The target is a FeoA family protein from Halanaerobium, one of a group of small proteins associated with bacterial ferrous iron uptake. Its site combines a loop carrying Trp48 and Pro51, strand residues including Val53 and Ala62, a hydrophobic patch from Leu28 to Leu32, and a helix beginning at Lys65.

That placement is read from the sequences below.

Target sequence: MQLQKKLSLKNIPENSEAEILYVPEHSLLAPLGLRKGKKIKILSSQAWNGPLVVEIEGRQIALAKDIAKDILVRHEVLTHAAI

Starting minibinder, 94 residues: SDEIDKLKKKAKMLAKIAKILKEQKKAVRKALKKAGPEKKKKLLAILKNGKAAIKEGKDSLKEMAKKVKDKDLLKKIRKYINIYDIIYKNFLNQ

Here is the predicted structure of the unmutated complex.
């Protein structure tokens, strides 16, 4: 059994996958592949407020954490009941 | 030792991030030559993201340098900070 959470992209763990639920219209980042419904993988997150590396549509892009904080994603979270 | 290895991996990733952002800027600048007004706004937003990410990466390396006692790793971190400074100036020059 899987529990899906709605989270900020900046808080998704390394090597996790998520689906984009919301990108602020004013961000204008759709050309990077940051669009509702797209699957995204977190390849790297950095300590001390460093930028993210994500994979979207087979491409690696780097995102400022300040921008990623406003992107909402759906992330699967395993529960103890799933065993 | 495990802390040094973790910091080494993070520093290497920050160096990779700088390379990704440099290539992203290069692609966006090429696209800007042919962009109409609407596409231009979106491409400039990508450059704004790149500028912010470079600053965040540089700040992360600086904080890392404050914690590192290993002289060899500190030398690498300072080299990566210099790379970030060069790339940041490239973002300013449009």
């Amino acid at each position: 059994m899987q529990l899906q959470k709605k989270l900020s992209l900046k808080n998704i763990p390394e090597n996790s996958e998520a689906e984009i639920l919301y990108v602020p219209e004013h961000s204008l980042l759709a050309p990077l592949g940051l669009r509702k419904g797209k699957k995204i993988k977190i390849l790297s997150s950095q300590a001390w407020n460093g930028p993210l590396v994500v994979e979207i549509e087979g491409r690696q892009i780097a995102l400022a954490k300040d921008i990623a904080k406003d992107i909402l994603v759906r992330h699967e979270v395993l529960t103890h009941a799933a065993i | 030792s495990d802390e040094i290895d973790k910091l080494k991996k993070k520093a290497k990733m920050l160096a990779k991030i700088a390379k990704i952002l440099k290539e992203q800027k290069k692609a966006v600048r090429k696209a800007l030559k042919k962009a109409g007004p609407e596409k231009k706004k979106k491409l400039l937003a990508i450059l704004k993201n790149g500028k912010a990410a470079i600053k965040e990466g540089k700040d992360s390396l600086k904080e890392m340098a404050k914690k590192v006692k290993d002289k060899d790793l500190l030398k690498k971190i300072r080299k990566y900070i210099n790379i970030y400074d060069i790339i940041y100036k490239n973002f300013l020059n449009q």

All structures and outcomes here are computed predictions that no measurement has verified. Each design makes substitutions in the parent sequence, meaning the best binder so far. Residues belong to the binder unless identified as the target's.

## Design 1

Explain what p.Lys10Asn, p.Lys16Asn and p.Glu56Ser do to binding.

They greatly impair predicted binding. In the parent sequence, Lys10 forms a salt bridge with target Glu14, Lys16 hydrogen-bonds to target Gln60, and Glu56 bonds to the backbone of target Lys65 and Asp66. Shorter side chains may not reach these partners, though the variant cannot be placed reliably.

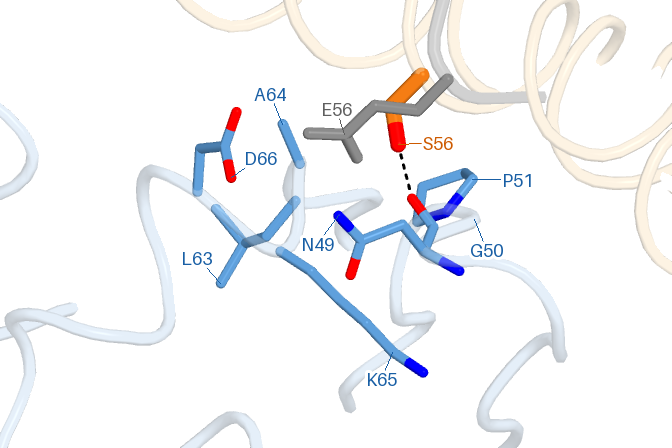
The p.Glu56Ser substitution, with the old side chain gray, the new one orange, and target residues including Lys65 and Asp66 blue. The close-ups each come from a single predicted structure, whose polar contacts are dashed; only those that persist from model to model count as bonds in the text.

## Design 2

Would a variant with p.Ile17Thr, p.Lys42Ile and p.Asn49Tyr bind more weakly or more strongly than the parent sequence?

Far more weakly, the model predicts. Positions 17 and 42 keep their partners. Tyr49 trades asparagine's hydrogen bonds to the backbone of target Ala62 and Ala64 for one to that of target Ser27, plausibly a poor exchange.

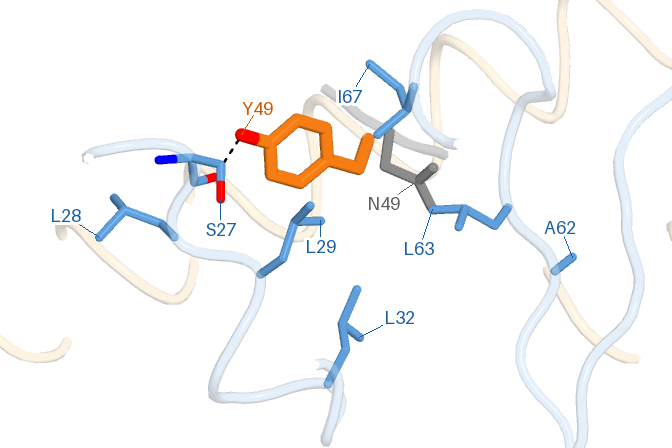
The p.Asn49Tyr substitution near target Ser27, Leu29 and Ala62.

## Design 3

Would dropping the variant with p.Leu7His, p.Ala53Met and p.Glu56Arg mean missing a better binder?

No, predicted binding declines sharply, with no dependable pose. Methionine may crowd target Ala64, where Ala53 rests, while arginine cannot accept backbone hydrogen bonds as Glu56 can.

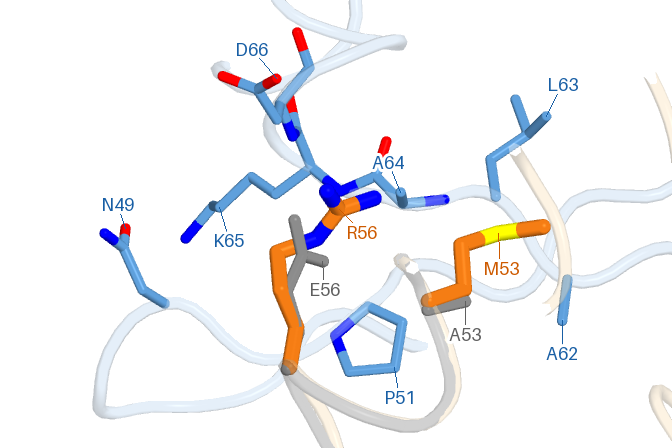
The p.Glu56Arg and p.Ala53Met substitutions, overlaid on the parent's pose, near target Ala64, Lys65 and Asp66.

## Design 4

What do p.Leu7Trp, p.Ile46Trp and p.Glu63Trp do to binding?

They impair it in the model. Position 7 loses its contact with target Trp48, while Trp46 and Trp63 merely retain target Leu32 and Trp48, respectively. The larger rings find no additional partners.

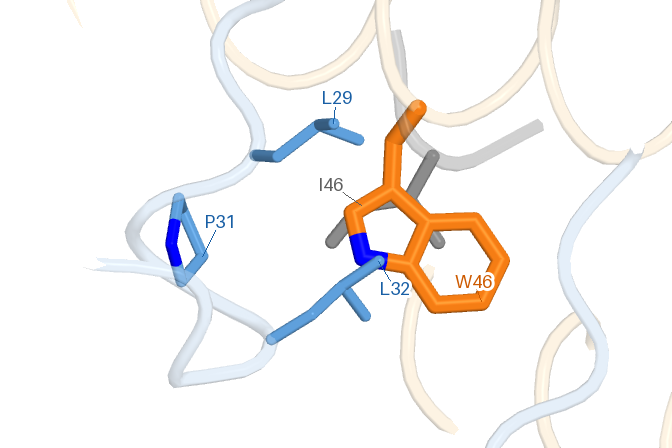
The p.Ile46Trp substitution beside target Leu29, Pro31 and Leu32.

## Design 5

Is binding weaker or stronger with p.Lys10Leu, p.Leu14Met and p.Asn49Arg?

It is predicted to be much weaker, and the binder's placement is uncertain. Long, charged arginine may suit the space by target Leu63 and Ile67 less well than a neutral amide. Leucine at position 10 also cannot form a salt bridge.

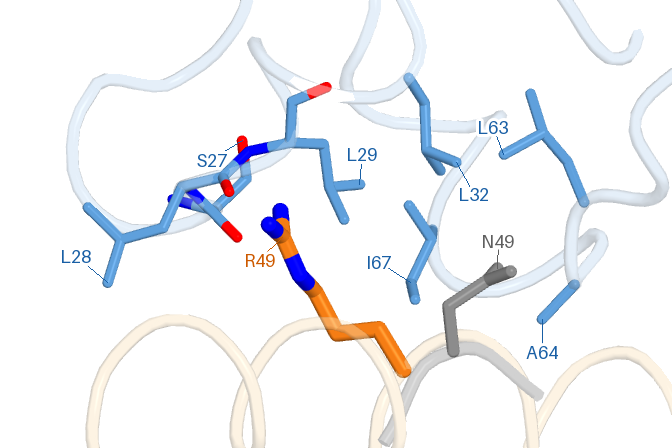
The p.Asn49Arg substitution, overlaid on the parent's pose, near target Leu63, Ala64 and Ile67.

## Design 6

If the variant with p.Leu7Thr, p.Ile17Val and p.Ala45Met leaves the panel, is a better binder lost?

No, modelled binding declines. Thr7 no longer holds target Trp48, and Val17 keeps target Pro51 but loses Val53. Met45 still meets only target Leu28, so reduced hydrophobic packing is a reasonable explanation.

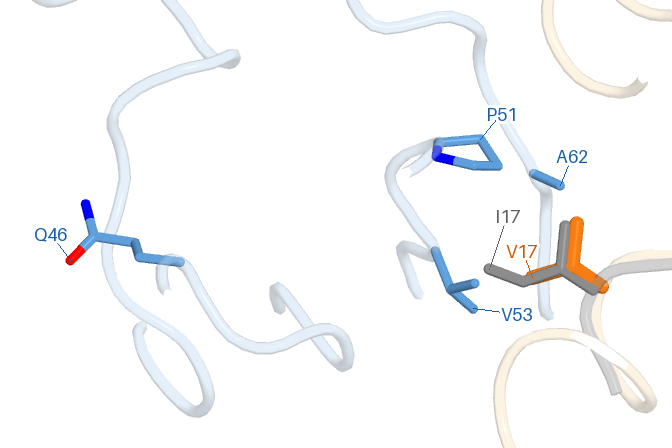
The p.Ile17Val substitution beside target Pro51 and Val53.

## Design 7

Explain how p.Asn49Gln, p.Ala52Ile and p.Lys67Glu affect binding.

They enhance predicted binding, and all three enter the parent sequence. On helix 2, Gln49 preserves the hydrogen bonds to the backbone of target Ala62 and Ala64 and now reaches target Leu29. Ile52 rests against target Ala64, which alanine only grazes, and Glu67 stays against target Trp48. Fuller packing around a retained amide may explain the gain, but no substitution is tested alone.

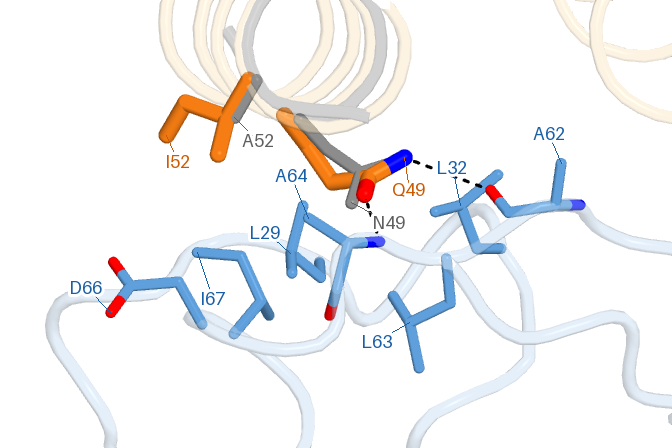
The p.Asn49Gln and p.Ala52Ile substitutions near target Leu29, Ala62 and Ala64.

## Design 8

Would p.Lys42Phe, p.Gln49Thr and p.Gly57Val weaken or strengthen binding?

They weaken it severely in the model, which finds no convincing pose. Threonine is probably too short to reproduce Gln49's hydrogen bonds, and valine adds bulk where Gly57 skims target Pro51.

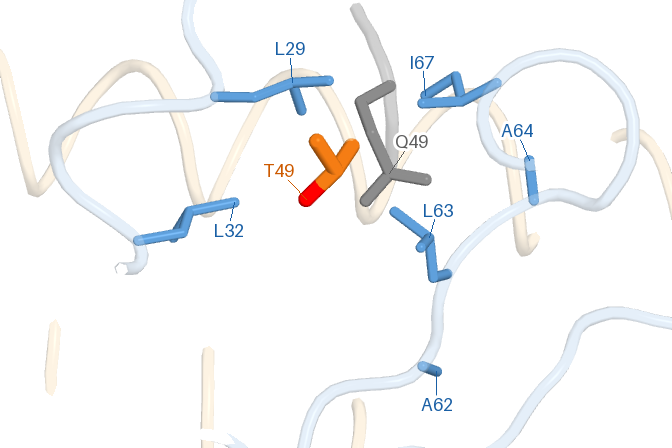
The p.Gln49Thr substitution near target Ala62, Leu63 and Ala64.

## Design 9

Would skipping the combination of p.Lys10Gln, p.Ile17Gln and p.Gln49Met forfeit a better binder?

No, expected binding falls steeply and the pose is unresolved. Methionine has roughly glutamine's length but no amide to bond with the target backbone. Meanwhile, Gln17 puts a polar group where isoleucine covers target Pro51 and Val53.

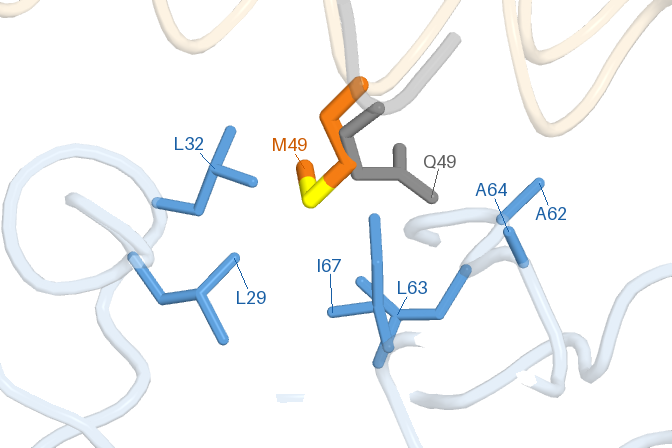
The p.Gln49Met substitution near target Leu29, Ala62 and Ala64.

## Design 10

What happens to binding with p.Ala45Val, p.Glu56Phe and p.Glu63Gln?

Predicted binding is greatly impaired, with no trustworthy placement. Glu56 meets target Lys65 and Asp66 at the start of a helix, where exposed backbone NH groups typically welcome a carboxylate. Phenylalanine cannot cap them, which may account for the loss.

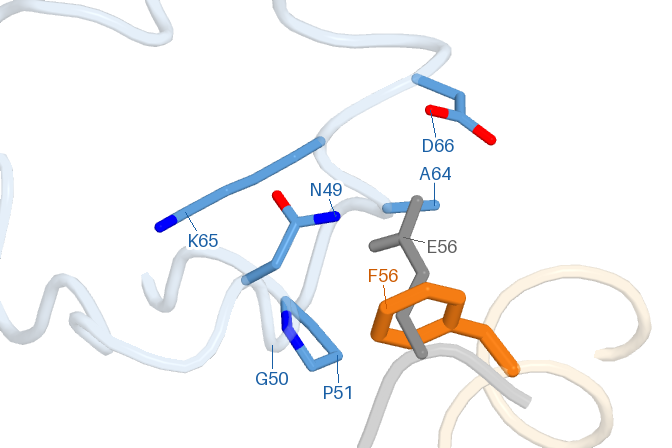
The p.Glu56Phe substitution beside target Ala64, Lys65 and Asp66.

## Design 11

Does the variant with p.Leu7Lys, p.Leu14Ile and p.Ala53Leu bind more or less tightly than the parent sequence?

Far less tightly, by prediction. The original residues lie against target Trp48, Pro51 and Ala64, respectively. Leucine may be too large for position 53, but without a reliable pose the cause stays open.

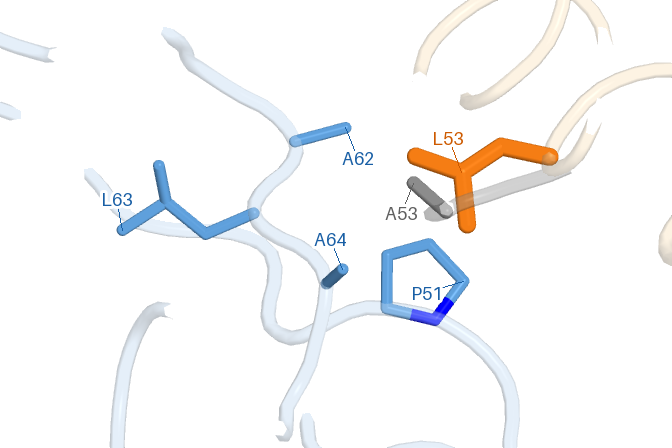
The p.Ala53Leu substitution near target Pro51 and Ala64.

## Design 12

Is an improvement missed by setting aside p.Lys10Glu, p.Ile17Gln and p.Lys42Gly?

No, computed binding is much poorer. Glu10 loses the salt bridge to target Glu14, now a like charge, and contacts target Trp48 instead. Gly42 hardly reaches target Leu28 and Pro31. New hydrogen bonds, including one from Gln17 to the backbone of target Pro51, apparently do not compensate.

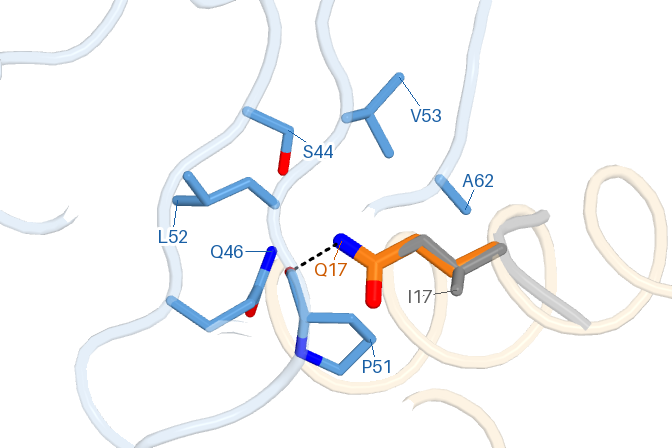
The p.Ile17Gln substitution beside target Pro51 and Val53.

## Design 13

Explain the effect of p.Lys10Leu, p.Ile46Tyr and p.Ala53Leu on binding.

They strongly impair modelled binding and leave the pose in doubt. Tyrosine may fit poorly where Ile46 meets target Pro31 and Leu32, but both other substitutions also occur in earlier large losses, so its share is unclear.

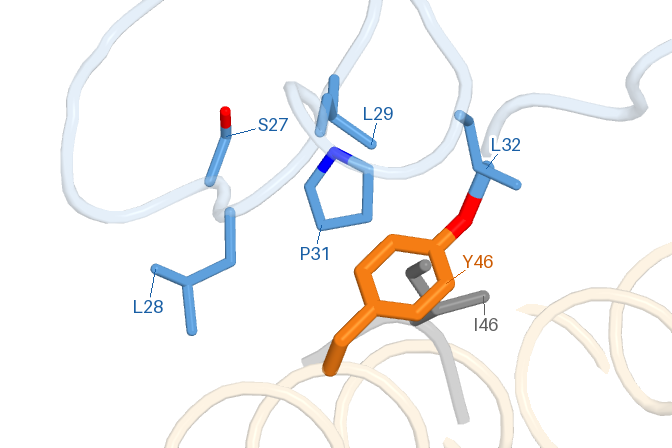
The p.Ile46Tyr substitution beside target Pro31 and Leu32.

## Design 14

Would binding be weaker or stronger with p.Ile20Glu, p.Glu56Pro and p.Met64Phe?

Much weaker is the prediction, with no settled pose. Proline removes the carboxylate at position 56 and may distort helix 2. Glu20 brings charge to a position facing hydrophobic target Val53, Ile61 and Ala62.

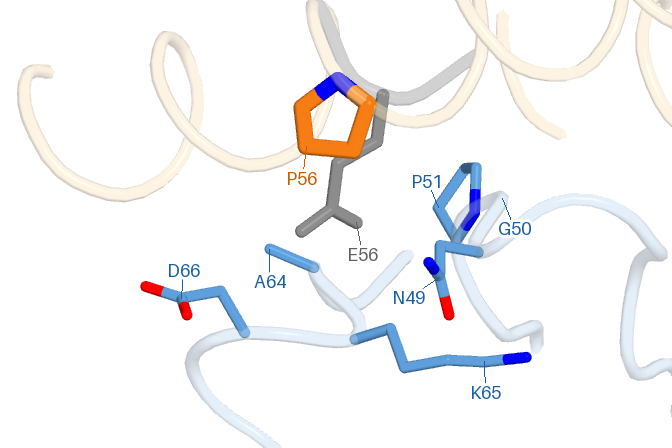
The p.Glu56Pro substitution, overlaid on the parent's pose, near target Lys65 and Asp66.

## Design 15

Would omitting the variant with p.Leu14Asn, p.Ala45Ser and p.Ala53Tyr cost the panel a better binder?

No, predicted binding drops heavily. Tyr53 spreads across target Gly50, Pro51 and Ala64, and the binder shifts, perhaps to accommodate the ring. Asn14 leaves target Gln46 and Pro51 for Trp48, Ser45 loses target Leu28, and Lys10's salt bridge disappears.

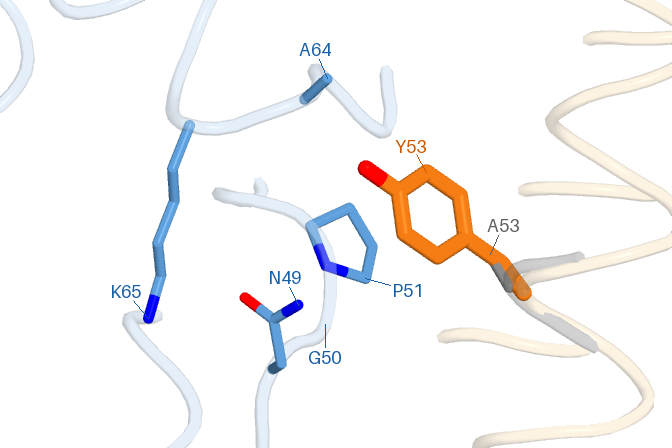
The p.Ala53Tyr substitution near target Gly50, Pro51 and Ala64, with the old binder overlaid on the new pose.

## Design 16

What do p.Met13Ile, p.Gln24Glu and p.Glu63Gln do to binding?

They enhance it in the model, and all three join the parent sequence. Ile13 keeps target Ser44 but loses Gln46. Glu24 gives up target Ile61 and a hydrogen bond to the backbone of target Ala62, while Gln63 remains against target Trp48. Ile17 and Ile20 also lose some packing, so the contacts do not explain the improvement.

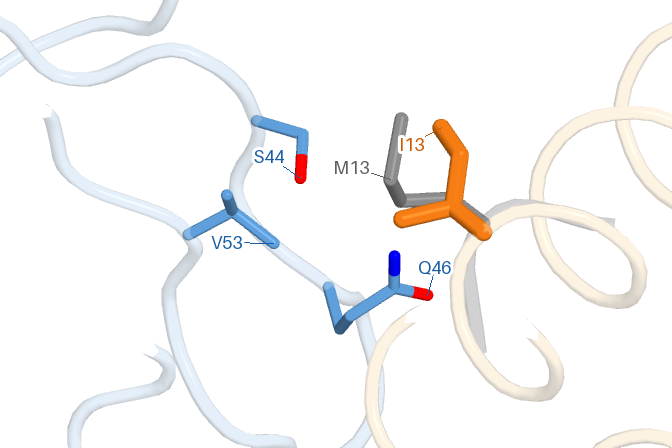
The p.Met13Ile substitution near target Ser44, Gln46 and Val53.

## Design 17

Would p.Lys10Gly, p.Val28Thr and p.Ile77Leu give weaker or stronger binding?

Probably neither: predicted binding is roughly equal, and the parent sequence stays. Gly10 loses the salt bridge to target Glu14 and the hydrogen bond to the backbone of target Ser45. Neighbouring Lys9 takes over the bridge, which may cushion the loss. Positions 28 and 77 make no lasting target contact before or after.

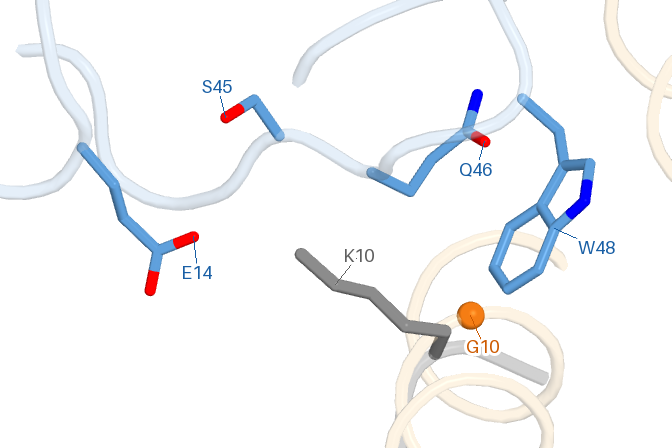
The p.Lys10Gly substitution near target Glu14, Ser45 and Trp48.

## Design 18

Would discarding the variant with p.Ile17Glu, p.Glu24Tyr and p.Ala53Val mean missing a better binder?

No, expected binding is far weaker, and the binder has no clear placement. Burying glutamate where Ile17 covers target Pro51, Val53 and Ala62 is probably costly, and Val53 may crowd target Ala64.

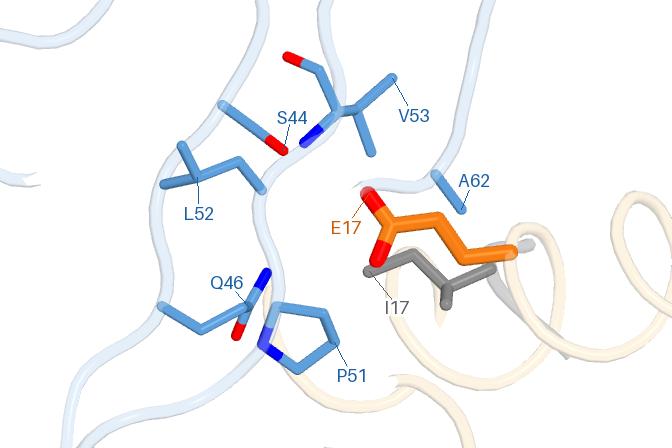
The p.Ile17Glu substitution, overlaid on the parent's pose, near target Pro51, Val53 and Ala62.

## What the target wants

Design 16 is the best overall, with predicted binding far better than at the start. It carries p.Met13Ile, p.Gln24Glu, p.Asn49Gln, p.Ala52Ile, p.Glu63Gln and p.Lys67Glu.

Final sequence: SDEIDKLKKKAKILAKIAKILKEEKKAVRKALKKAGPEKKKKLLAILKQGKIAIKEGKDSLKQMAKEVKDKDLLKKIRKYINIYDIIYKNFLNQ

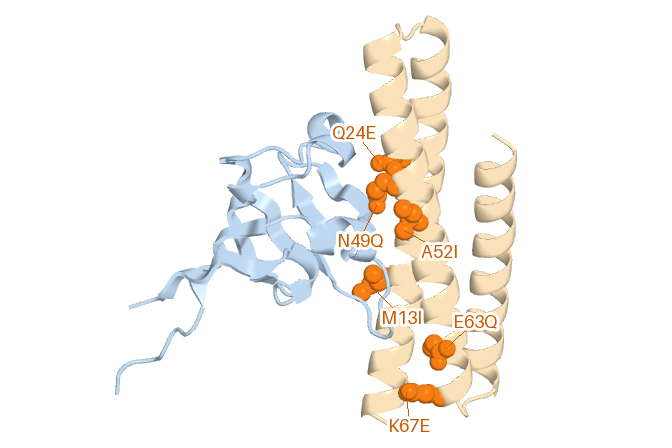
The final complex, with the target pale blue, the binder pale orange, and side chains that differ from the start as orange spheres.

Because substitutions come in groups, preferences at single positions are inferences. On helix 2, the predictions favor an amide at position 49, glutamine in the best design, to bond with the backbone of target Ala62 and Ala64. They also favor Glu56 at the start of the target helix, and small Ala53 beside hydrophobic Ile52 over target Ala64.

On helix 1, they favor aliphatic Leu14 and Ile17 over the surface around target Pro51. Leu7 joins Gln63, Met64 and Glu67 of helix 2 around target Trp48. A lysine near target Glu14 appears useful, although it need not occupy position 10.

The predictions argue against enlarging position 53, removing the amide at 49, replacing Glu56, placing aromatic rings at 46, or putting smaller or polar side chains into the hydrophobic contacts at 7, 14 and 17.